Target, guanylate kinase from Bombilactobacillus mellifer: MKKIIVLTGTSGVGKTTISHYLAAAYHIPAIITHTTRPPRSQEKNGVDYYFETPASFAQQDLIEQVSYAGYRYGSSIQGLQQAWRHANVASIILDPAGAQKYYERLGQRVLFWFIVADVPVLTQRLQQRGDDAVQLKQRLQSQEFLRDLQVPVTLQSIATIIPNNDWRQTQQQLARLVQPLLAQTD

Starting design, a 66-residue minibinder: MKKPISEEDFKEFMKEAKEILEKNGVDFKEYEETYKKAFSFYKKEGYSPDVLKKYLEILKILLSKN

Modelled complex:
Amino acid sequence: MKKIIVLTGTSGVGKTTISHYLAAAYHIPAIITHTTRPPRSQEKNGVDYYFETPASFAQQDLIEQVSYAGYRYGSSIQGLQQAWRHANVASIILDPAGAQKYYERLGQRVLFWFIVADVPVLTQRLQQRGDDAVQLKQRLQSQEFLRDLQVPVTLQSIATIIPNNDWRQTQQQLARLVQPLLAQTD
Amino acid sequence: MKKPISEEDFKEFMKEAKEILEKNGVDFKEYEETYKKAFSFYKKEGYSPDVLKKYLEILKILLSKN
């Protein structure tokens, strides 16, 4: 059974680090998502995003979508199937609302991973990002930051909690989670 | 078994958050609406008050440093 790992957690817990590690160490690709935003000079279609017109975006079978800064962003069944052509397990970073939509659509194929960090580690990582005082204040007052500090009750029964305080210990836990998944398919 | 967030938990949170923000030169009014919306969500979804304590600790650490 092909699987999709949904990585969630508040800003600073290390979702991107884990996503890159899954690709590099286990060949678990992040899926390519869709946007109506024009590509930046360094970005390529089918690599960074599938860059869509409003019409072609509407034709995608979207699992979830959001609007930001006048543009639309979303992930699709087609994008997921494209990743699954090359790997039996793929990943995506989403907020809990997006994770809920994945679970509703894909059921048992979803592996819901909620990344956490202890307060000293989280605060150190937020300070190291180089945000100025205004940016940090905006993050601390955002509803999204507060909401994502704890796994949603609706997802608690299916969530795997992944502490990301010590990278070596996190890697050991990831190995225990991933090895059975890779063994099931080949 | 942890109890869900109560009105009393939220009142205590708002009082403590106000104190932390104002000690650090931040106007509590800038955060008030966000906290009310977050509490409505947490109460509806049955969250534990532990999330409020974690946030307050983060707020205190990050605002007391630059």

The site combines hydrophobic target residues, including Val119, Leu140, Phe145, Leu146 and Leu149, with polar neighbors such as Lys137, Gln141 and Gln143 and a loop beginning at Gln150. The binder meets it with helices 2 and 3 and the loop between them. All complexes here are computed models, and all binding outcomes are predictions rather than measurements.

Each variant is built on and compared with the reference, the best design so far. Substitutions are always in the binder; residues numbered 100 or above belong to the target.

## Variant 1

Q: Is Glu30→Lys/Ile58→Val worth making?

A: Probably not; binding is predicted to fall sharply. In the reference, Glu30 forms a salt bridge with target Lys137, and Ile58 rests against Val119, Thr123, Phe145 and Leu149. The variant cannot be placed reliably, so charge repulsion and looser packing are only plausible causes. The starting design stays.

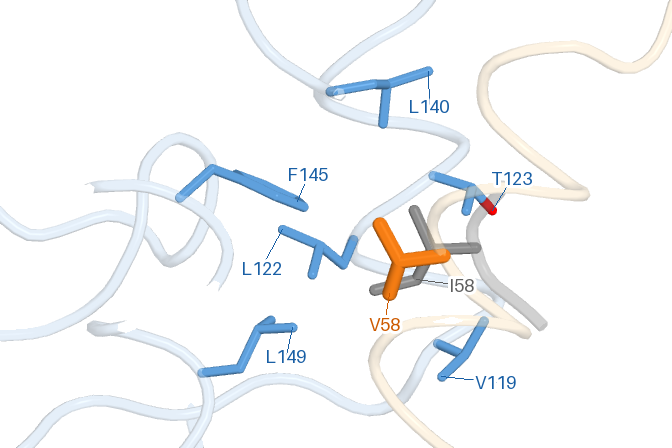
Ile58→Val, overlaid on the reference pose, with the old side chain gray, the new one orange, and target residues including Val119, Phe145 and Leu149 blue. Here and below, any dashes link polar atoms that lie close in one sampled model; a bond that most other predictions lack is treated as absent in the text.

## Variant 2

Q: Is the effect of Glu30→Trp/Ser48→Asn on affinity positive, negative, or null?

A: Essentially null, as predicted, so the reference stands. Trp30 gives up the salt bridge to target Lys137 but keeps its backbone hydrogen bond to Gln141, while Asn48 in the binder's loop adds hydrogen bonds to Gln150. Loss and gain may cancel.

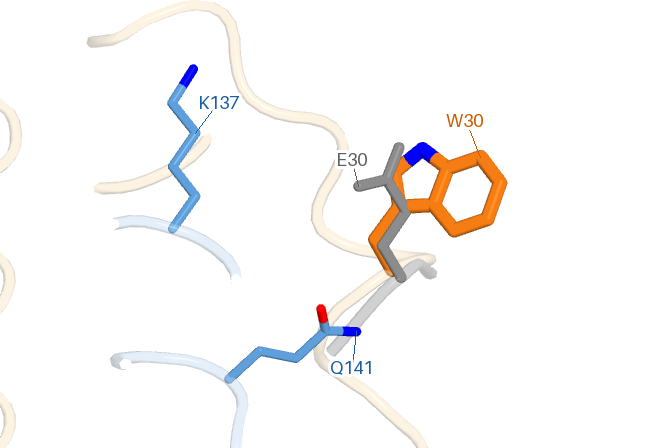
Glu30→Trp beside target Lys137 and Gln141.

## Variant 3

Q: Does Thr34→Glu/Lys54→Arg bring about stronger binding than the reference's?

A: Yes, stronger binding is predicted, and both substitutions are carried forward. On helix 2, Glu34 trades threonine's hydrogen bond to the target's Gln141 backbone for bonds with Gln143. On helix 3, Arg54 keeps the bond to the Ala117 backbone and shifts its packing from Val119 to Leu149. Longer reach may help at either position.

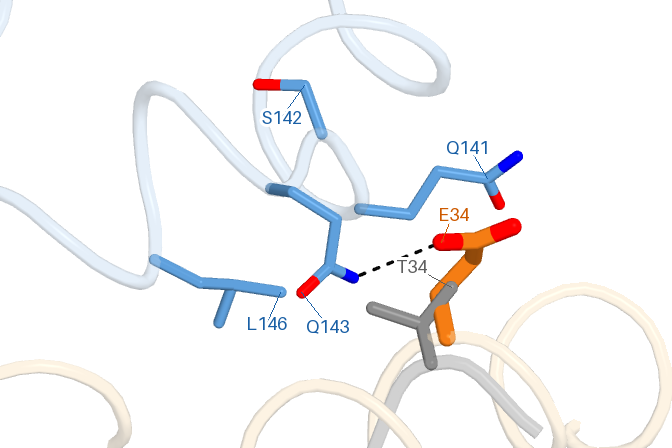
Thr34→Glu with target Gln141, Ser142, Gln143 and Leu146.

## Variant 4

Q: Up, down, or flat: binding after Asn24→Tyr/Tyr42→Ile?

A: Up, in the model, making this the reference. Position 24, on helix 1, has no lasting target contact before or after. Ile42 loses tyrosine's packing and hydrogen bond with target Leu146 and only grazes Arg147, while hydrogen bonds rearrange at binder Glu30 and Glu34. These contacts do not explain the gain.

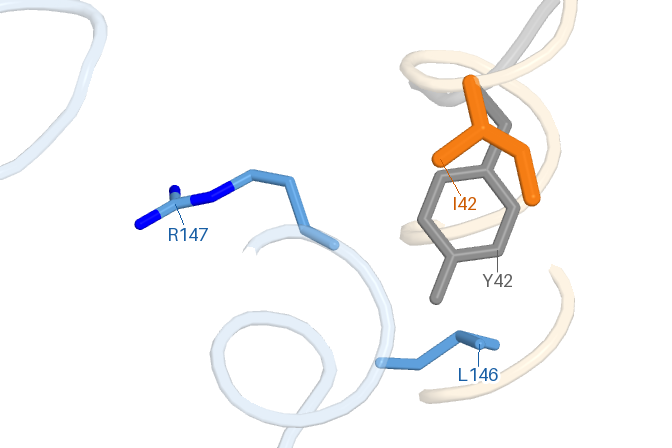
Tyr42→Ile near target Leu146 and Arg147.

## Variant 5

Q: How does Glu30→Ile/Lys37→Tyr/Leu62→Asp rate for affinity: positive, negative, or null?

A: Strongly negative, by prediction, and the set is dropped. No dependable complex emerges. Leu62 normally lies against target Thr123, Leu126, Gln127 and Leu140, where burying a carboxylate would probably be costly. Losing Glu30's salt bridge or disturbing Lys37's contact with Gln143 could also contribute.

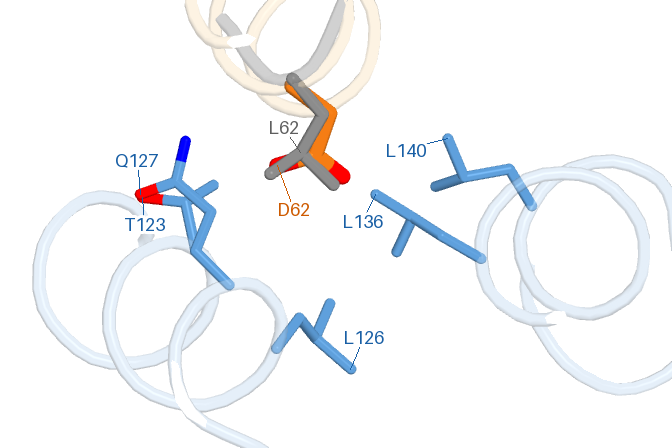
Leu62→Asp, overlaid on the reference pose, among target Thr123, Leu126, Gln127 and Leu140.

## Variant 6

Q: Does Tyr31→Ser/Tyr47→Asn/Lys65→Ser strengthen binding to the target?

A: Yes, predicted binding strengthens, and all three are kept. Where Tyr47 hydrogen-bonds to the target backbone at Arg147 and Gln150, Asn47 bonds to the Gln150 side chain and the backbone of Val151 and Val153. Ser31 gives up packing on Lys137 and Leu140 but gains a hydrogen bond to Gln141, and Ser65 turns a packing contact with Gln127 into a hydrogen bond. Together, these small polar residues seem to outweigh the accompanying loss of Glu30's salt bridge.

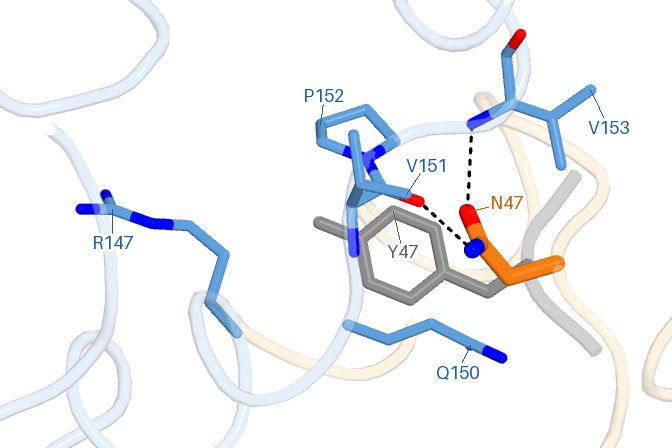
Tyr47→Asn alongside target Arg147 and Gln150 through Val153.

## Variant 7

Q: Would Glu45→Gln/Gly46→Glu be worthwhile for the binder?

A: Probably not; weaker binding is expected, and the reference holds. Gln45 retains the hydrogen bond to target Thr154 but no longer packs against it, and binder Asn47 loses its packing on Val153. Position 46 only brushes Val153 either way, though replacing a flexible glycine may strain the binder's loop.

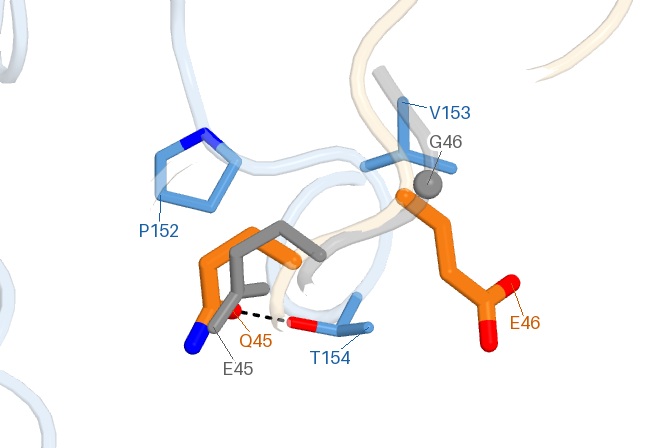
Glu45→Gln/Gly46→Glu near target Pro152, Val153 and Thr154.

## Variant 8

Q: Does Ser31→Asn/Asn47→Gln have a positive, negative, or null effect on affinity?

A: Negative, by a wide predicted margin, so neither is kept. Asn31 engages target Gln141 much as serine does. Gln47 bonds to the backbone of Gln150 and Val151 but loses Val153, suggesting that an extra methylene spoils the fit. Binder Phe13 and Glu34 also lose packing contacts.

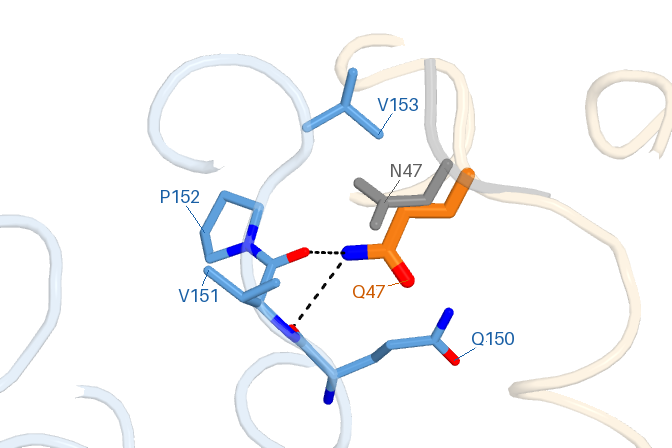
Asn47→Gln beside target Gln150, Val151, Pro152 and Val153.

## Variant 9

Q: Does Asp27→Ser/Glu45→Asn give tighter binding than the reference?

A: No, modelled binding weakens greatly, and the pair is discarded. Asp27 has only a faint contact with target Gln141 to lose. The shorter Asn45 leaves Pro152 and Thr154 for Arg147, while binder Phe41 loses Pro152 and Asn47 loses Val153. A loosened hold on this whole stretch is the likely cause.

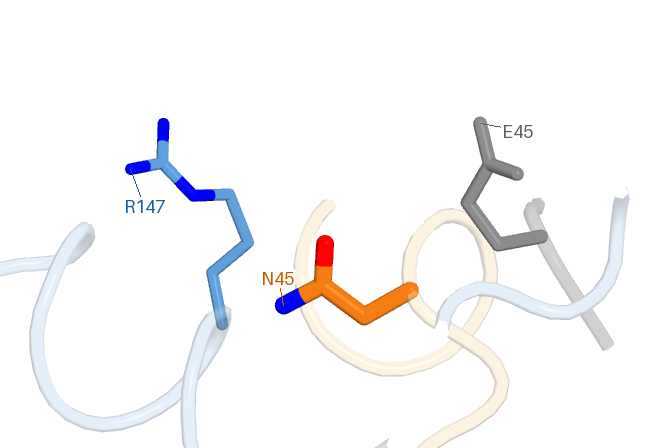
Glu45→Asn near target Arg147, with the reference binder overlaid on the new pose.

## Variant 10

Q: After Glu34→Lys/Tyr35→Asp, is binding up, down, or flat?

A: Far down, by prediction, leaving the reference in place. Glu34 lies along target Gln141, Ser142 and Gln143, near the like-charged Glu144, so lysine might look attractive. Yet the variant finds no convincing pose. Tyr35 hardly reaches Leu146, but aspartate there could destabilize helix 2; the two effects cannot be separated.

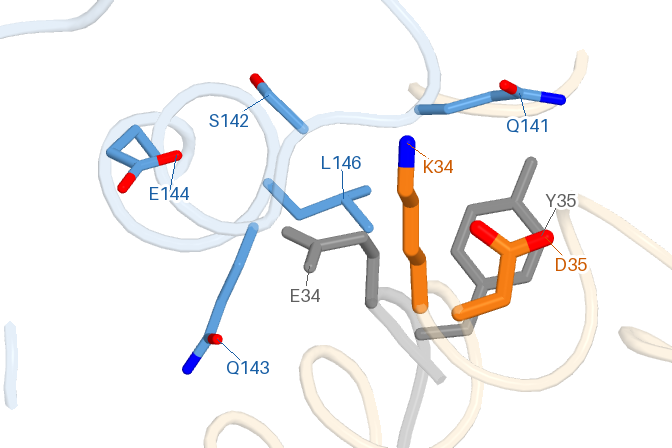
Glu34→Lys/Tyr35→Asp with target Gln141 through Glu144 and Leu146.

## Variant 11

Q: Would you rate Ile42→Trp/Tyr55→Asn positive, negative, or null for affinity?

A: Negative, with a large predicted loss, and it is set aside. The variant's placement is uncertain. In the reference, Tyr55 nestles against target Leu140, Phe145, Leu146 and Leu149 and hydrogen-bonds to the Leu140 backbone. Asparagine is probably too short and polar to replace it, and Trp42 may crowd Leu146, where isoleucine fits.

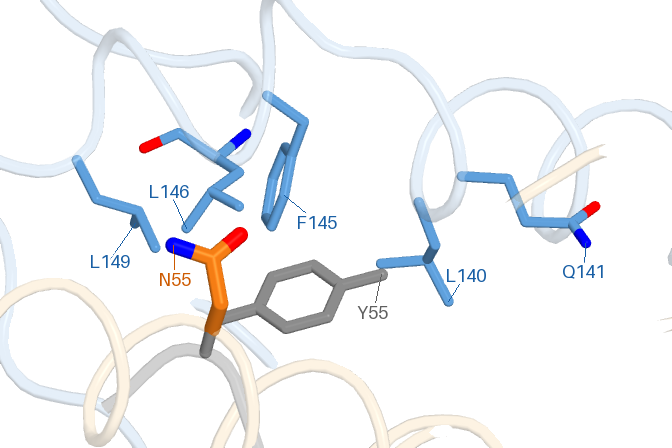
Tyr55→Asn, overlaid on the reference pose, among target Leu140, Phe145, Leu146 and Leu149.

## Variant 12

Q: Does Glu34→Trp/Ile58→Thr tighten the binder's hold on the target?

A: No, computed binding gets much weaker, and the reference remains. With no trustworthy pose, the causes are inferred. Threonine brings a smaller, polar side chain to Ile58's largely hydrophobic patch around target Phe145, while bulky tryptophan may disrupt Glu34's fit against Gln143.

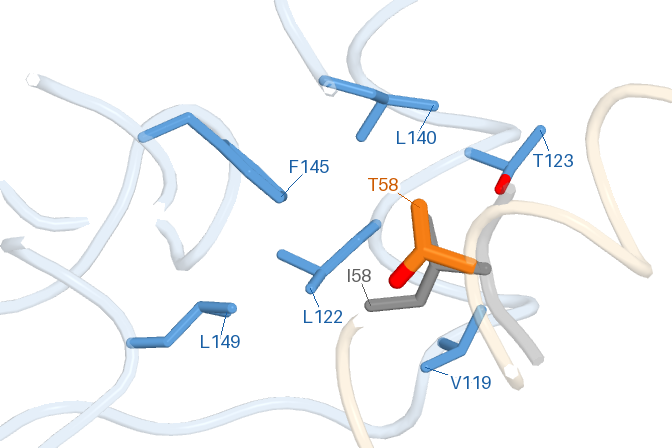
Ile58→Thr facing target Val119, Thr123, Phe145 and Leu149.

## Variant 13

Q: Is Ala38→Leu/Ile61→Tyr worth adopting?

A: Probably not; a steep fall in binding is predicted, so it is rejected. Ala38 sits against target Gln143 and Leu146, and Ile61 against Thr123. The variant has no well-defined binding mode, perhaps because one or both larger side chains hold the binder's helices off the surface.

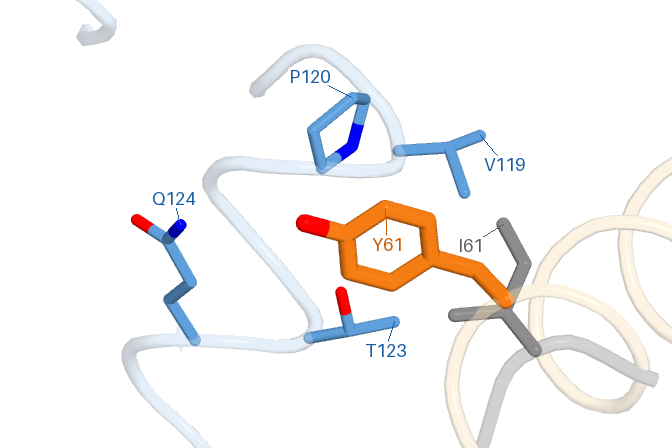
Ile61→Tyr near target Val119, Pro120, Thr123 and Gln124.

## Variant 14

Q: Positive, negative, or null: what does Glu45→Arg/Leu52→Phe do to affinity?

A: The predicted effect is negative, and neither is retained. Arg45 gains hydrogen bonds with target Gln100 and Val153 but leaves Thr154, and binder Asn47 loses its bonds to the Val151 and Val153 backbone. Phe52 touches Leu146 as leucine does. The new bonds apparently fail to repay those displaced.

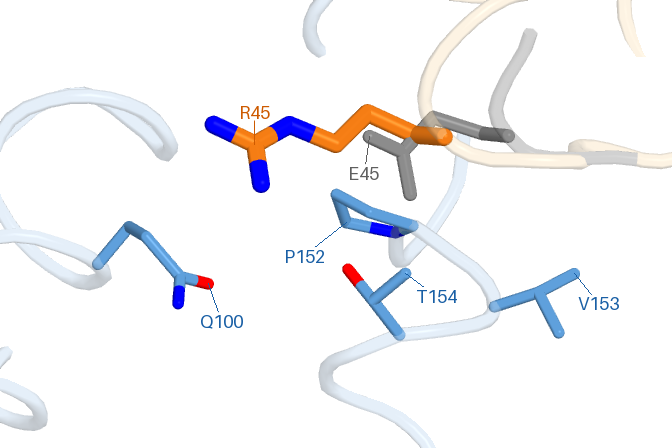
Glu45→Arg with target Gln100, Pro152, Val153 and Thr154.

## Variant 15

Q: Does Glu34→Ser/Asn47→Phe make binding stronger than in the reference?

A: No, much weaker binding is expected, and the reference is unchanged. Phe47 leans on target Arg147, Gln150 and Pro152, but its ring cannot supply asparagine's hydrogen bonds. Ser34 bonds to the Gln141 backbone yet loses glutamate's packing from Gln141 to Gln143. Either loss could matter.

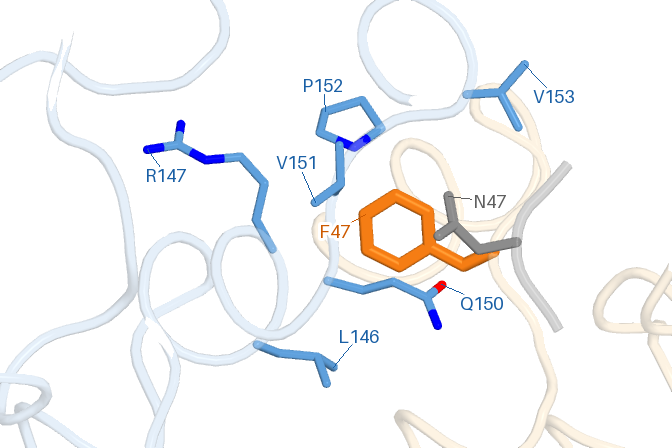
Asn47→Phe beside target Arg147 and Gln150 through Val153.

## Variant 16

Q: Does binding go up, go down, or stay flat with Val51→Ile?

A: About flat, in the model, so valine stays. Ile51, on helix 3, keeps the contacts with target Leu149 and Gln150 and adds Leu146. The extra carbon seems to fit, but an added contact need not improve predicted affinity.

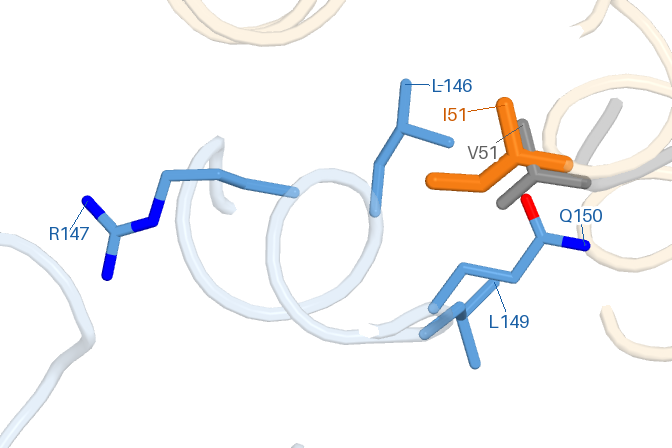
Val51→Ile against target Leu146, Leu149 and Gln150.

## Variant 17

Q: How would you rate Ile42→Tyr for affinity: positive, negative, or null?

A: Positive, the prediction says, and this becomes the reference. Ile42 contacts only target Leu146. Tyr42 packs against Leu146, Arg147 and Gln150 and hydrogen-bonds to their backbone and that of Leu149, so a hydroxyl on a long ring appears well suited here. This lone substitution reverses part of variant 4. That earlier gain may have come from Tyr24, or tyrosine may fit better now that binder position 47 is smaller.

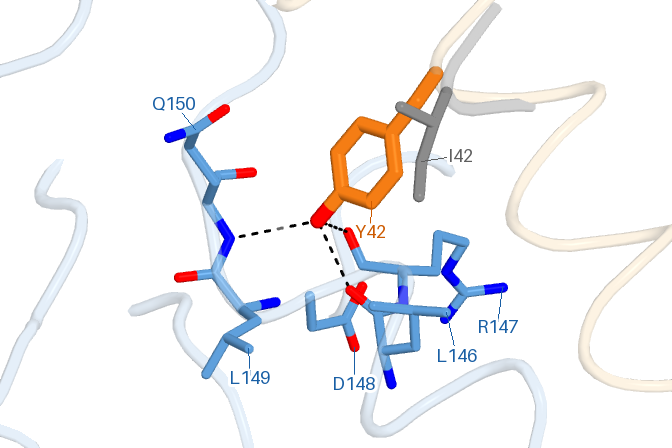
Ile42→Tyr alongside target Leu146 through Gln150.

## Variant 18

Q: Does Glu34→Gln/Lys37→Leu/Arg54→Phe strengthen binding?

A: No, predicted binding becomes far weaker, and the set is dropped. Gln34 and Leu37 preserve most contacts around target Gln143. Phe54 adds packing on Leu122 but loses arginine's hydrogen bond to the Leu149 backbone, and binder Tyr42 loses its bonds to Leu149 and Gln150. Extra hydrophobic contact seems a poor exchange for that network.

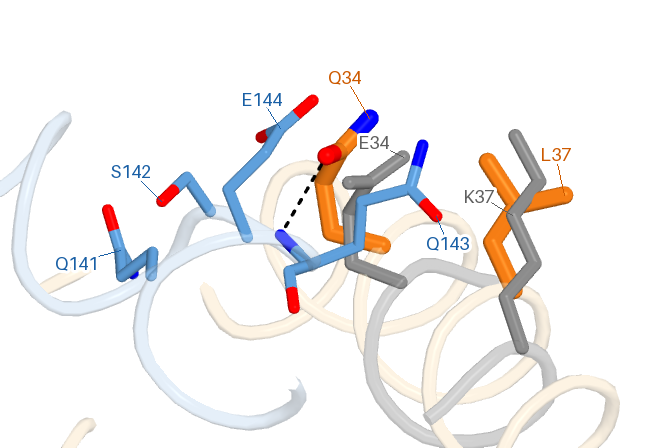
Glu34→Gln/Lys37→Leu near target Gln141 through Glu144.

## The resulting design

The best design overall is variant 17: MKKPISEEDFKEFMKEAKEILEKYGVDFKESEEEYKKAFSFYKKEGNSPDVLKRYLEILKILLSSN

It carries Asn24→Tyr/Tyr31→Ser/Thr34→Glu/Tyr47→Asn/Lys54→Arg/Lys65→Ser and is predicted to bind far better than the start, with a confidently modelled interface.

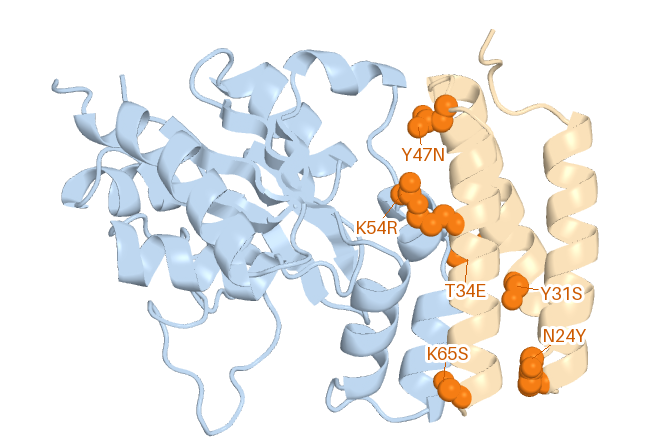
The whole final complex, with the target pale blue, the binder pale orange, and side chains that differ from the start as orange spheres.

## What this target wants

The predictions favor a hydrophobic center on binder helix 3: Tyr55, Ile58 and Leu62 covering the target surface around Val119, Leu126, Leu140 and Phe145. Every variant that shrinks these residues or makes them more polar fares badly, though always alongside other substitutions.

Around that center, they favor hydrogen bonds from side chains of suitable length, especially to the target backbone from Leu146 to Val153. Binder Tyr42 has the clearest support, being tested alone. Asn47 and Arg54 also bond to this stretch, and Glu45 reaches target Thr154. Elsewhere, binder Ser31, Glu34 and Ser65 suit target Gln141, Gln143 and Gln127, although their individual contributions are unresolved.

The models argue against replacing Glu34, Glu45 or Asn47, even with similar residues, and against enlarging positions 38 and 61 together. The salt bridge from position 30 appears dispensable, and position 51 accepts valine or isoleucine. Above all, they disfavor giving up central packing or trading hydrogen bonds to the target backbone for hydrophobic bulk.